The target is an Hpt domain-containing protein from Treponema sp.

Target sequence: MTIRECYEKSGEDFNEVYERLLSEDRIIRFAIKFFETPEFSELEKALEEKNADAAFRAAHTFKGNALSMGFLVLAQKVSDIVELLRPRPSAEPGLDEALALFKDFKTEYERIKDIFQELQ

Starting minibinder sequence: MSEEEEREKYKKEVKELVELLEELLKKYPKDISYEEFIKKHKDELRKFFEKYPGIDEESALRLFLSGVLDSQ

Predicted complex (target, then binder):
């Protein structure tokens, strides 16, 4: 499967990423590195440990990386988690709600990761 | 700032990072290691991330610098 086919099967617009990054070879290498970065597993671990600060940092970093690579659905799903976990002086972080959203986020992440494993 | 505006701002900032890394890499016709690249361009990288504090430096370099260097 080509890099363009991987993006299209994921439901994302390859042309938008290409206009920004200007090289298929570069996009391929960044996509491989994206699925190797630790932020997904760090977010999962932080939520399991109920560590809101660590979860916020991992989610916020993942959102940036997802936006950079044109994974807009992932970016939106994790952005909802970021907002539940964002430190606020007058409110506790929404860990239970973030865990609930994480289930759908993880399903989408693993779907796209599996698609990109077929990258040639 | 709307989420859409924040998204577009971040994407432009990352594009600038990738362009900086590629331009700096042109100085090395042979391979350079990740650690040597960072050491050699420490001041330029510091100035970039001070200009764009919304980008997590360690994560962005792990993703984009490693990918740029693997293209050699």
């Amino acid at each position: 499967m080509t890099i363009r086919e991987c993006y299209e099967k994921s439901g994302e617009d390859f042309n938008e990423v290409y206009e920004r990054l200007l090289s298929e070879d570069r996009i391929i290498r960044f996509a491989i590195k994206f699925f190797e970065t630790p932020e997904f597993s760090e977010l999962e671990k932080a939520l399991e440990e109920k560590n809101a600060d660590a979860a916020f940092r991992a989610a916020h970093t993942f959102k940036g990386n997802a936006l950079s690579m044109g994974f807009l659905v992932l970016a939106q799903k994790v952005s909802d988690i970021v907002e539940l976990l964002r430190p606020r002086p007058s409110a506790e972080p929404g860990l239970d709600e973030a865990l609930a959203l994480f289930k759908d986020f993880k399903t989408e992440y693993e779907r796209i990761k599996d698609i990109f494993q077929e990258l040639q | 700032m709307s989420e859409e505006e924040e998204r577009e701002k971040y994407k432009k900032e990352v594009k600038e990072l990738v362009e900086l890394l590629e331009e700096l890499l042109k100085k090395y016709p042979k391979d350079i290691s990740y650690e040597e690249f960072i050491k050699k361009h420490k001041d330029e990288l510091r100035k970039f991330f001070e200009k764009y504090p919304g980008i997590d430096e360690e994560s962005a370099l792990r993703l984009f610098l490693s990918g740029v260097l693997d293209s050699q």

All structures and binding effects here are computed estimates that only experiments could confirm.

The first mutant carries L63Y, in helix 3 of the binder, where Leu63 rests against the target's Phe30, Lys33, Phe34 and Asn65. What's this replacement likely to do to predicted binding? Likely nothing, so the starting design remains the running best. Tyrosine keeps those partners, reaches the target's Thr37 and Met69, and hydrogen-bonds to the backbone of Phe30, while binder Val68 loses touch with Phe30. The site seems to accommodate a ring without rewarding it.

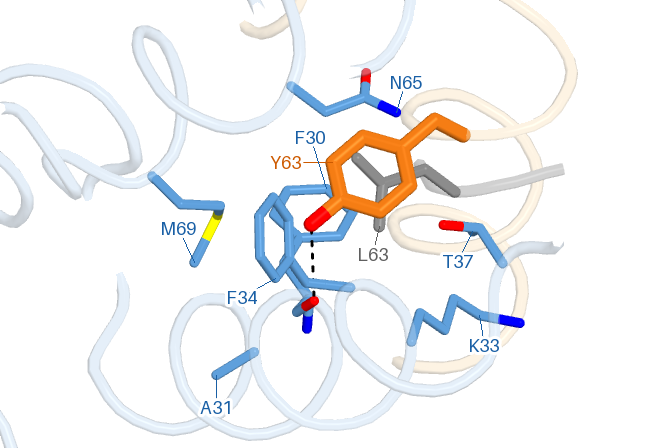
L63Y with target Phe30, Lys33, Phe34, Thr37, Asn65 and Met69, showing the old side chain in gray, the new one in orange and target residues in blue. The close-ups each come from a single predicted structure, whose polar contacts are dashed; a bond that most other predictions lack is treated as absent in the text.

Binder Asp56, in a loop, grazes target Thr61, and Gly67 in helix 3 only brushes target Arg29, Phe30 and Lys33. Gain, loss or no change from D56H/G67W? A large predicted loss. The mutant cannot be placed reliably on the target. Tryptophan may be too bulky for the space beside glycine, but either replacement could be responsible.

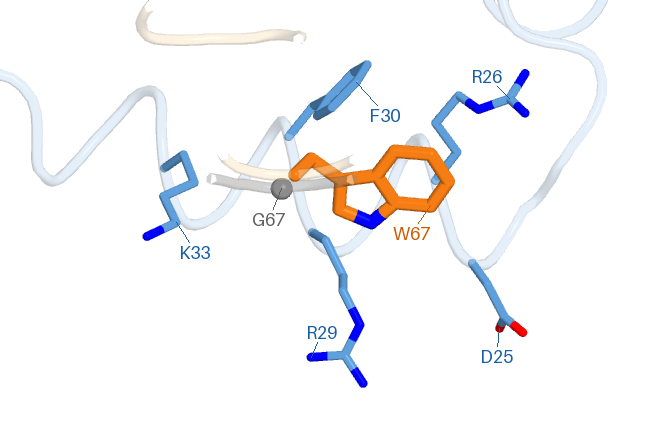
G67W with target Asp25, Arg26, Arg29, Phe30 and Lys33.

Ser59, in binder helix 3, hydrogen-bonds to the target's Glu39 and Asn65. Would the S59T mutant be expected to bind less well than the running best? Yes, weaker binding is predicted. No dependable bound structure emerges to show why. Threonine keeps the hydroxyl, so perhaps its extra methyl crowds the site or turns that hydroxyl away from its partners.

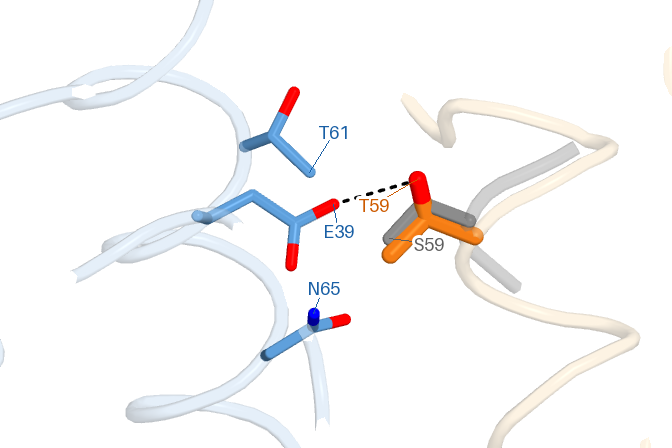
S59T with target Glu39, Thr61 and Asn65.

Over in binder helix 1, Lys15 lies against target Arg20. What's K15Q likely to do to predicted binding? Likely very little, and it is not kept. Glutamine leans on the same arginine, and the backbone of binder Gly67 gains a hydrogen bond to target Arg29. The positive charge at position 15 appears dispensable.

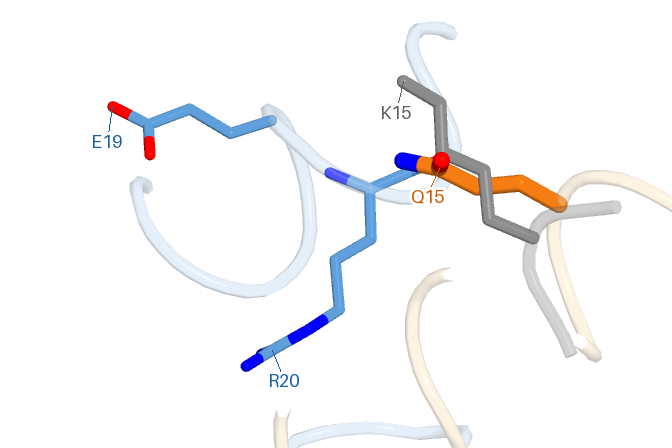
K15Q with target Glu19 and Arg20.

One turn along, binder Val18 sits against the target's Arg26 and Phe30. Gain, loss or no change from V18Q? A large loss is predicted, and the mutant's position on the target becomes uncertain. A compact, nonpolar side chain probably suits the phenylalanine ring and the arginine's hydrocarbon stem better than a longer one ending in a polar amide.

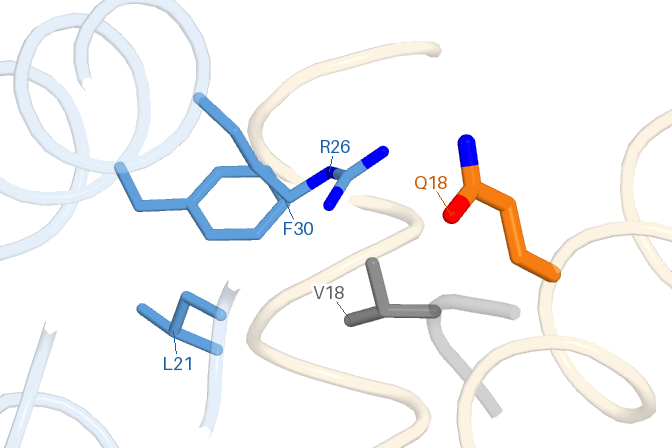
V18Q with target Leu21, Arg26 and Phe30.

L63F returns to the binder leucine that touches target Phe30, Lys33, Phe34 and Asn65. Would weaker binding be expected than with the running best? No, comparable binding is predicted, and leucine stays. Phenylalanine adds target Met69 to those neighbours, but two salt bridges disappear, from binder Glu3 to target Lys63 and from binder Arg62 to target Glu39. Any benefit from the ring may be offset by these losses.

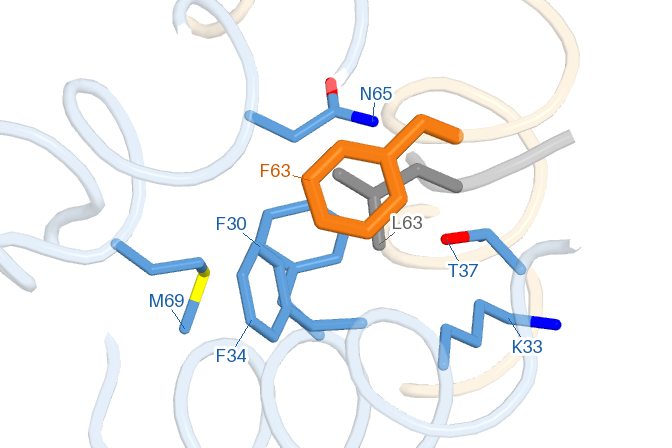
L63F with target Phe30, Lys33, Phe34, Asn65 and Met69.

G67E puts an acidic side chain on binder helix 3, where glycine just skims target Arg29, Phe30 and Lys33. What's it likely to do to modelled binding? Likely diminish it. Glutamate presses against all three but forms no salt bridge, and binder Asp70 loses its own bridge to Lys33. Despite the positive charges nearby, this position seems to need smallness more than a complementary charge.

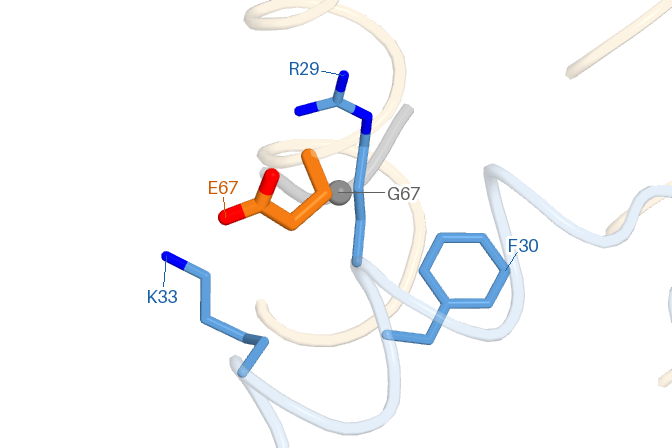
G67E with target Arg29, Phe30 and Lys33.

Lys11, in binder helix 1, forms a salt bridge with target Glu16 and lies against target Arg20, close to its positive charge. Gain, loss or no change from K11M? A large predicted gain, and this mutant becomes the running best. Methionine contacts the target's Arg20 and Leu67. Removing the repulsion while offering a flexible, nonpolar chain probably outweighs losing both the Glu16 bridge and the one between binder Glu3 and target Lys63.

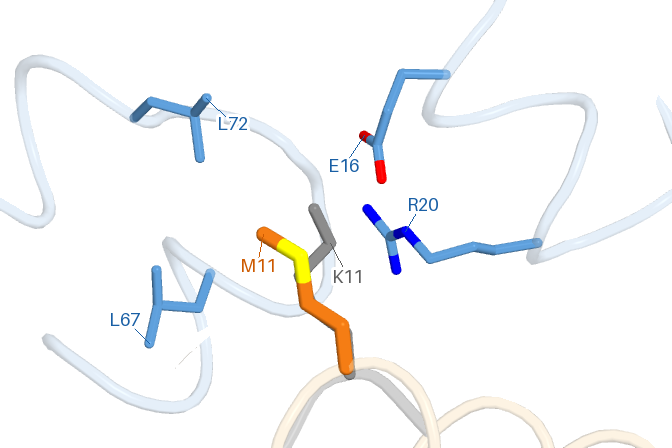
K11M with target Glu16, Arg20, Leu67 and Leu72.

Near the end of binder helix 3, Ser71 rests on target Arg29. Would the S71A mutant be expected to bind less well than the new running best? Yes, much weaker binding is predicted. Alanine hardly reaches Arg29, and binder Leu63 parts from target Met69. Losing the hydroxyl may loosen this end of the helix, but binder Ser59 and Asp70 each gain a hydrogen bond, so the contacts do not fully explain so large a drop.

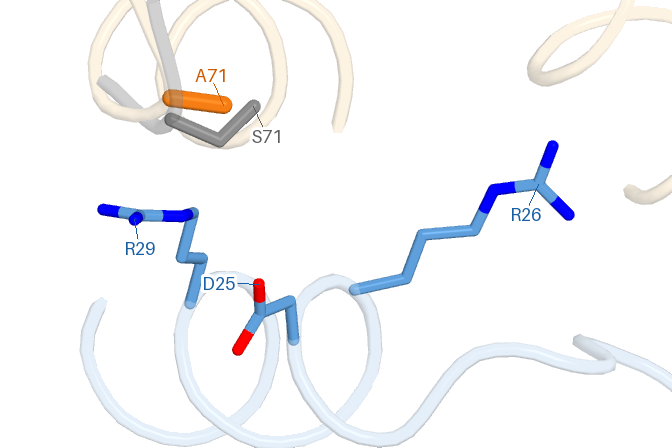
S71A with target Asp25, Arg26 and Arg29.

In the running best, binder Leu63 touches target Phe30, Lys33, Phe34, Asn65 and Met69. What's L63I likely to do to predicted binding? Likely enhance it, and it is carried forward with K11M. Isoleucine trades Met69 for target Thr37. Contacts also shift along helix 1, where binder Glu6 gains a salt bridge to target Lys63 and binder Arg7 meets target Leu72. The same bulk, branched closer to the backbone, may seat the whole binder more favorably.

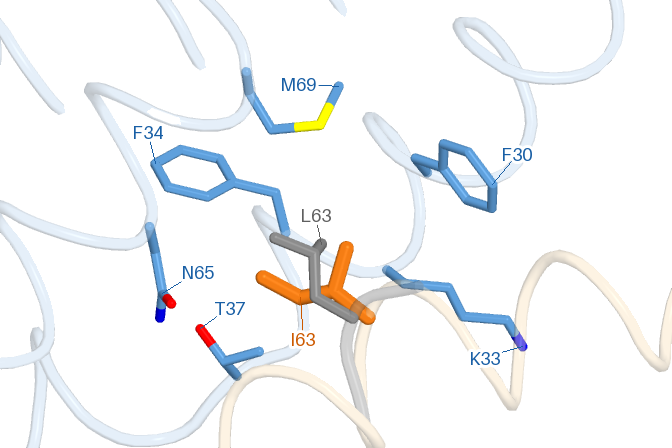
L63I with target Phe30, Lys33, Phe34, Thr37, Asn65 and Met69.

I63V trims one carbon from that binder isoleucine, which spans target Phe30, Lys33, Phe34, Thr37 and Asn65. Gain, loss or no change? A predicted loss. Valine retains only Phe30 and Lys33, and the backbone of binder Gly67 loses its hydrogen bond to target Arg29. Valine branches just as isoleucine does, so reach apparently matters as well as shape.

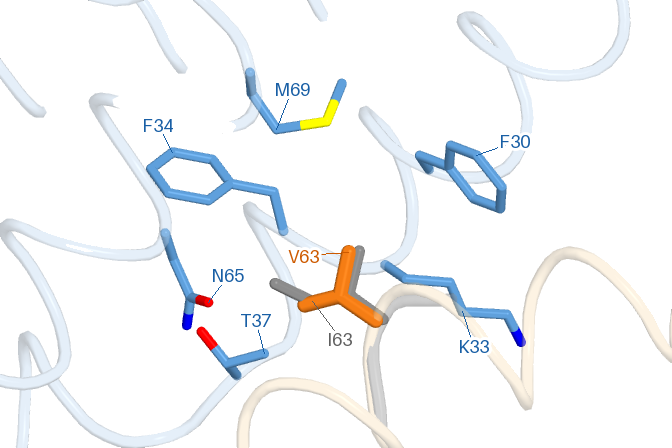
I63V with target Phe30, Lys33, Phe34, Thr37 and Asn65.

V18I/I63K alters two binder residues that share target Phe30: Val18, which also touches target Arg26, and Ile63, which extends toward target Phe34 and Asn65. Would this mutant be expected to bind less well? Yes, far weaker binding is predicted. Ile18 keeps valine's partners, whereas the new lysine leaves Phe30 and Thr37 of the target and hydrogen-bonds to its Ser68 and the backbone of Asn65. A charge in this largely nonpolar patch is a plausible cause, though neither replacement is tested alone.

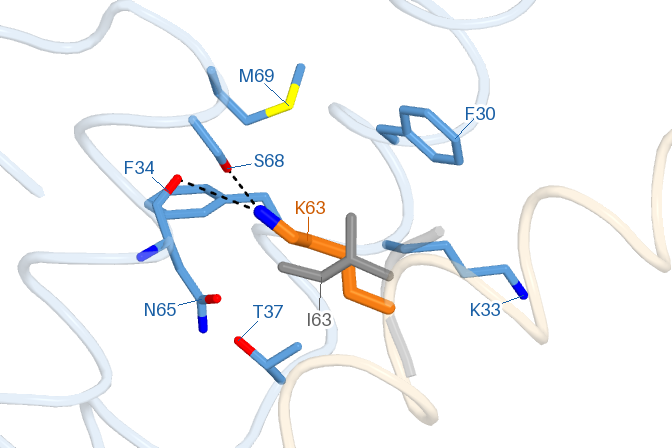
I63K with target Phe30, Lys33, Phe34, Asn65 and Ser68.

Glu22, in binder helix 1, makes a salt bridge with target Arg26. What's E22V likely to do to modelled binding? Likely nothing much, so glutamate stays. Valine lies against the arginine instead, and binder Met11 moves from target Glu16 to Leu67. The bridge may be worth little, as is common near solvent, or the nonpolar contacts may compensate for it.

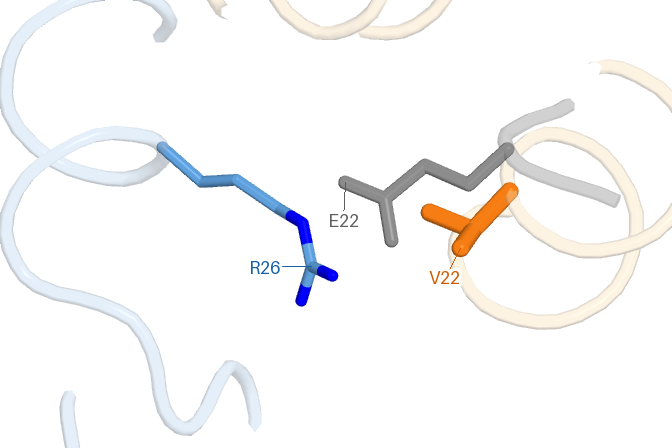
E22V with target Arg26.

Phe64, in binder helix 3, nestles against the target's Phe30, Ser68 and Met69. Gain, loss or no change from F64L? A large computed loss. Leucine reaches only Phe30, and binder Glu6 lets go of target Lys63 and Leu67. Being hydrophobic is apparently not enough here: the broad ring probably fills a space that leucine cannot, and may help hold helix 1 in position.

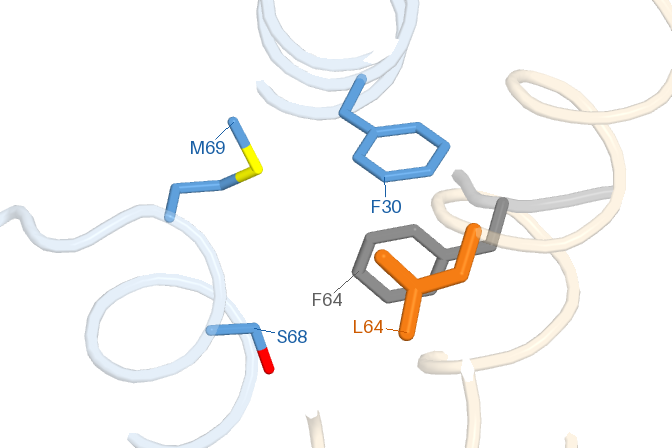
F64L with target Phe30, Ser68 and Met69.

D70R reverses the charge of Asp70, which pairs with target Lys33 from the end of binder helix 3. Would weaker binding be expected than with the running best? Yes, binding is predicted to weaken. The salt bridge is gone, and arginine lies against target Arg29 instead. This positively charged stretch of the target likely prefers an acidic partner at position 70.

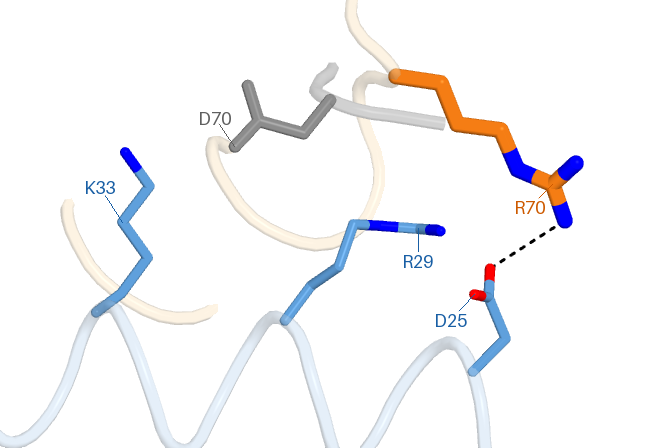
D70R with target Asp25, Arg29 and Lys33.

E3T/S71A changes both ends of the binder. In the running best, Glu3 in helix 1 only grazes target Gln76, and Ser71 in helix 3 now scarcely meets target Arg29. What's the pair likely to do to predicted binding? Likely enhance it, and both replacements join the running best. Thr3 settles against target Leu72, Ala75 and Gln76, binder Arg7 picks up target Glu16 and Gly70, and Ala71 remains at the fringe. Since S71A alone fares badly in an earlier design, threonine's fit is the more plausible explanation, but E3T is not tested separately and the serine may matter less by now.

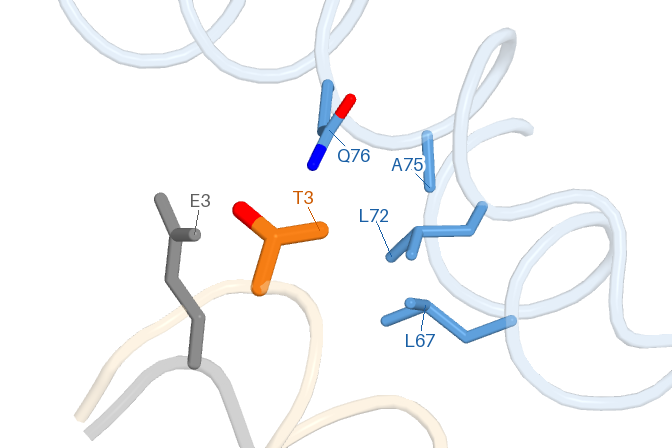
E3T with target Leu67, Leu72, Ala75 and Gln76.

Binder Met11 now touches target Val17 and Arg20, while Arg62 in binder helix 3 rests on target Pro38 and forms a salt bridge with Glu39. Gain, loss or no change from M11K/R62Y? A large predicted loss. Lysine pairs with target Glu19 and stays against Arg20 but leaves Val17. Tyrosine moves to target Lys33, Glu36 and Thr37, hydrogen-bonding to Glu36. Undoing the favorable K11M probably hurts, and the lost Glu39 bridge may too, but their shares cannot be separated.

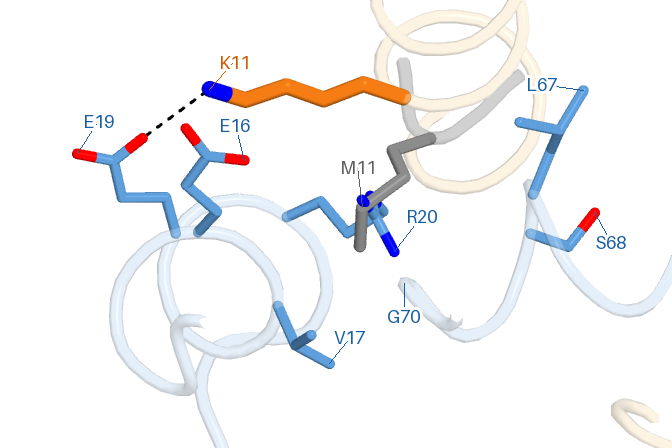
M11K with target Glu16, Val17, Glu19, Arg20 and Leu67.

Arg7, in binder helix 1, forms a salt bridge with target Glu12 and lies along target Glu16, Gly70 and Leu72. Would the R7D mutant be expected to bind less well than the running best? Yes, much weaker binding is predicted. Aspartate pairs with target Lys63 and touches Leu67, while binder Thr3 loses all its partners. A short acid cannot stand in for arginine beside the target's glutamates, and its new bridge may draw the start of the helix out of place.

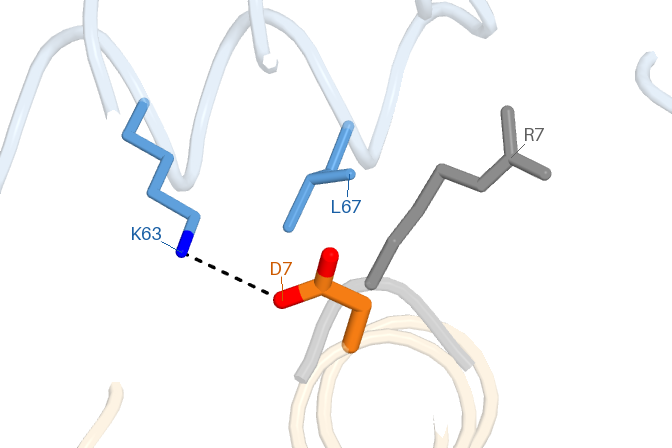
R7D with target Lys63 and Leu67, the old binder laid onto the new pose.

The best design overall carries E3T/K11M/L63I/S71A. It is predicted to bind far better than the starting design, and its interface is modelled with confidence.

Final sequence: MSTEEEREKYMKEVKELVELLEELLKKYPKDISYEEFIKKHKDELRKFFEKYPGIDEESALRIFLSGVLDAQ

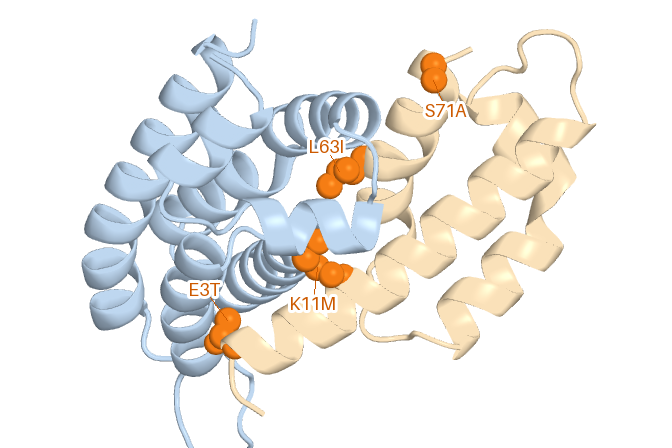
The whole final complex, with the target in pale blue, the binder in pale orange and the side chains that differ from the start as orange spheres.

The predictions favor a binder that covers the patch around target Phe30 with well-fitted nonpolar side chains: valine at binder position 18, phenylalanine at 64 and isoleucine at 63, where larger rings bring no advantage over leucine. Along helix 1, they favor methionine at 11 beside target Arg20, arginine at 7 reaching target Glu12, and probably threonine at 3 against target Leu72, Ala75 and Gln76. In helix 3, they favor keeping the binder's small Ser59 and Gly67, its acidic Asp70 opposite target Lys33, and possibly its Arg62 opposite target Glu39. Binder positions 15 and 22 look more forgiving, while alanine at 71 fares well only in the company of other replacements.

They disfavor a polar side chain at binder position 18, smaller ones at 63 or 64, added bulk at 59 or 67, reversed charges at 7 or 70, and lysine at 11 or, probably, 63.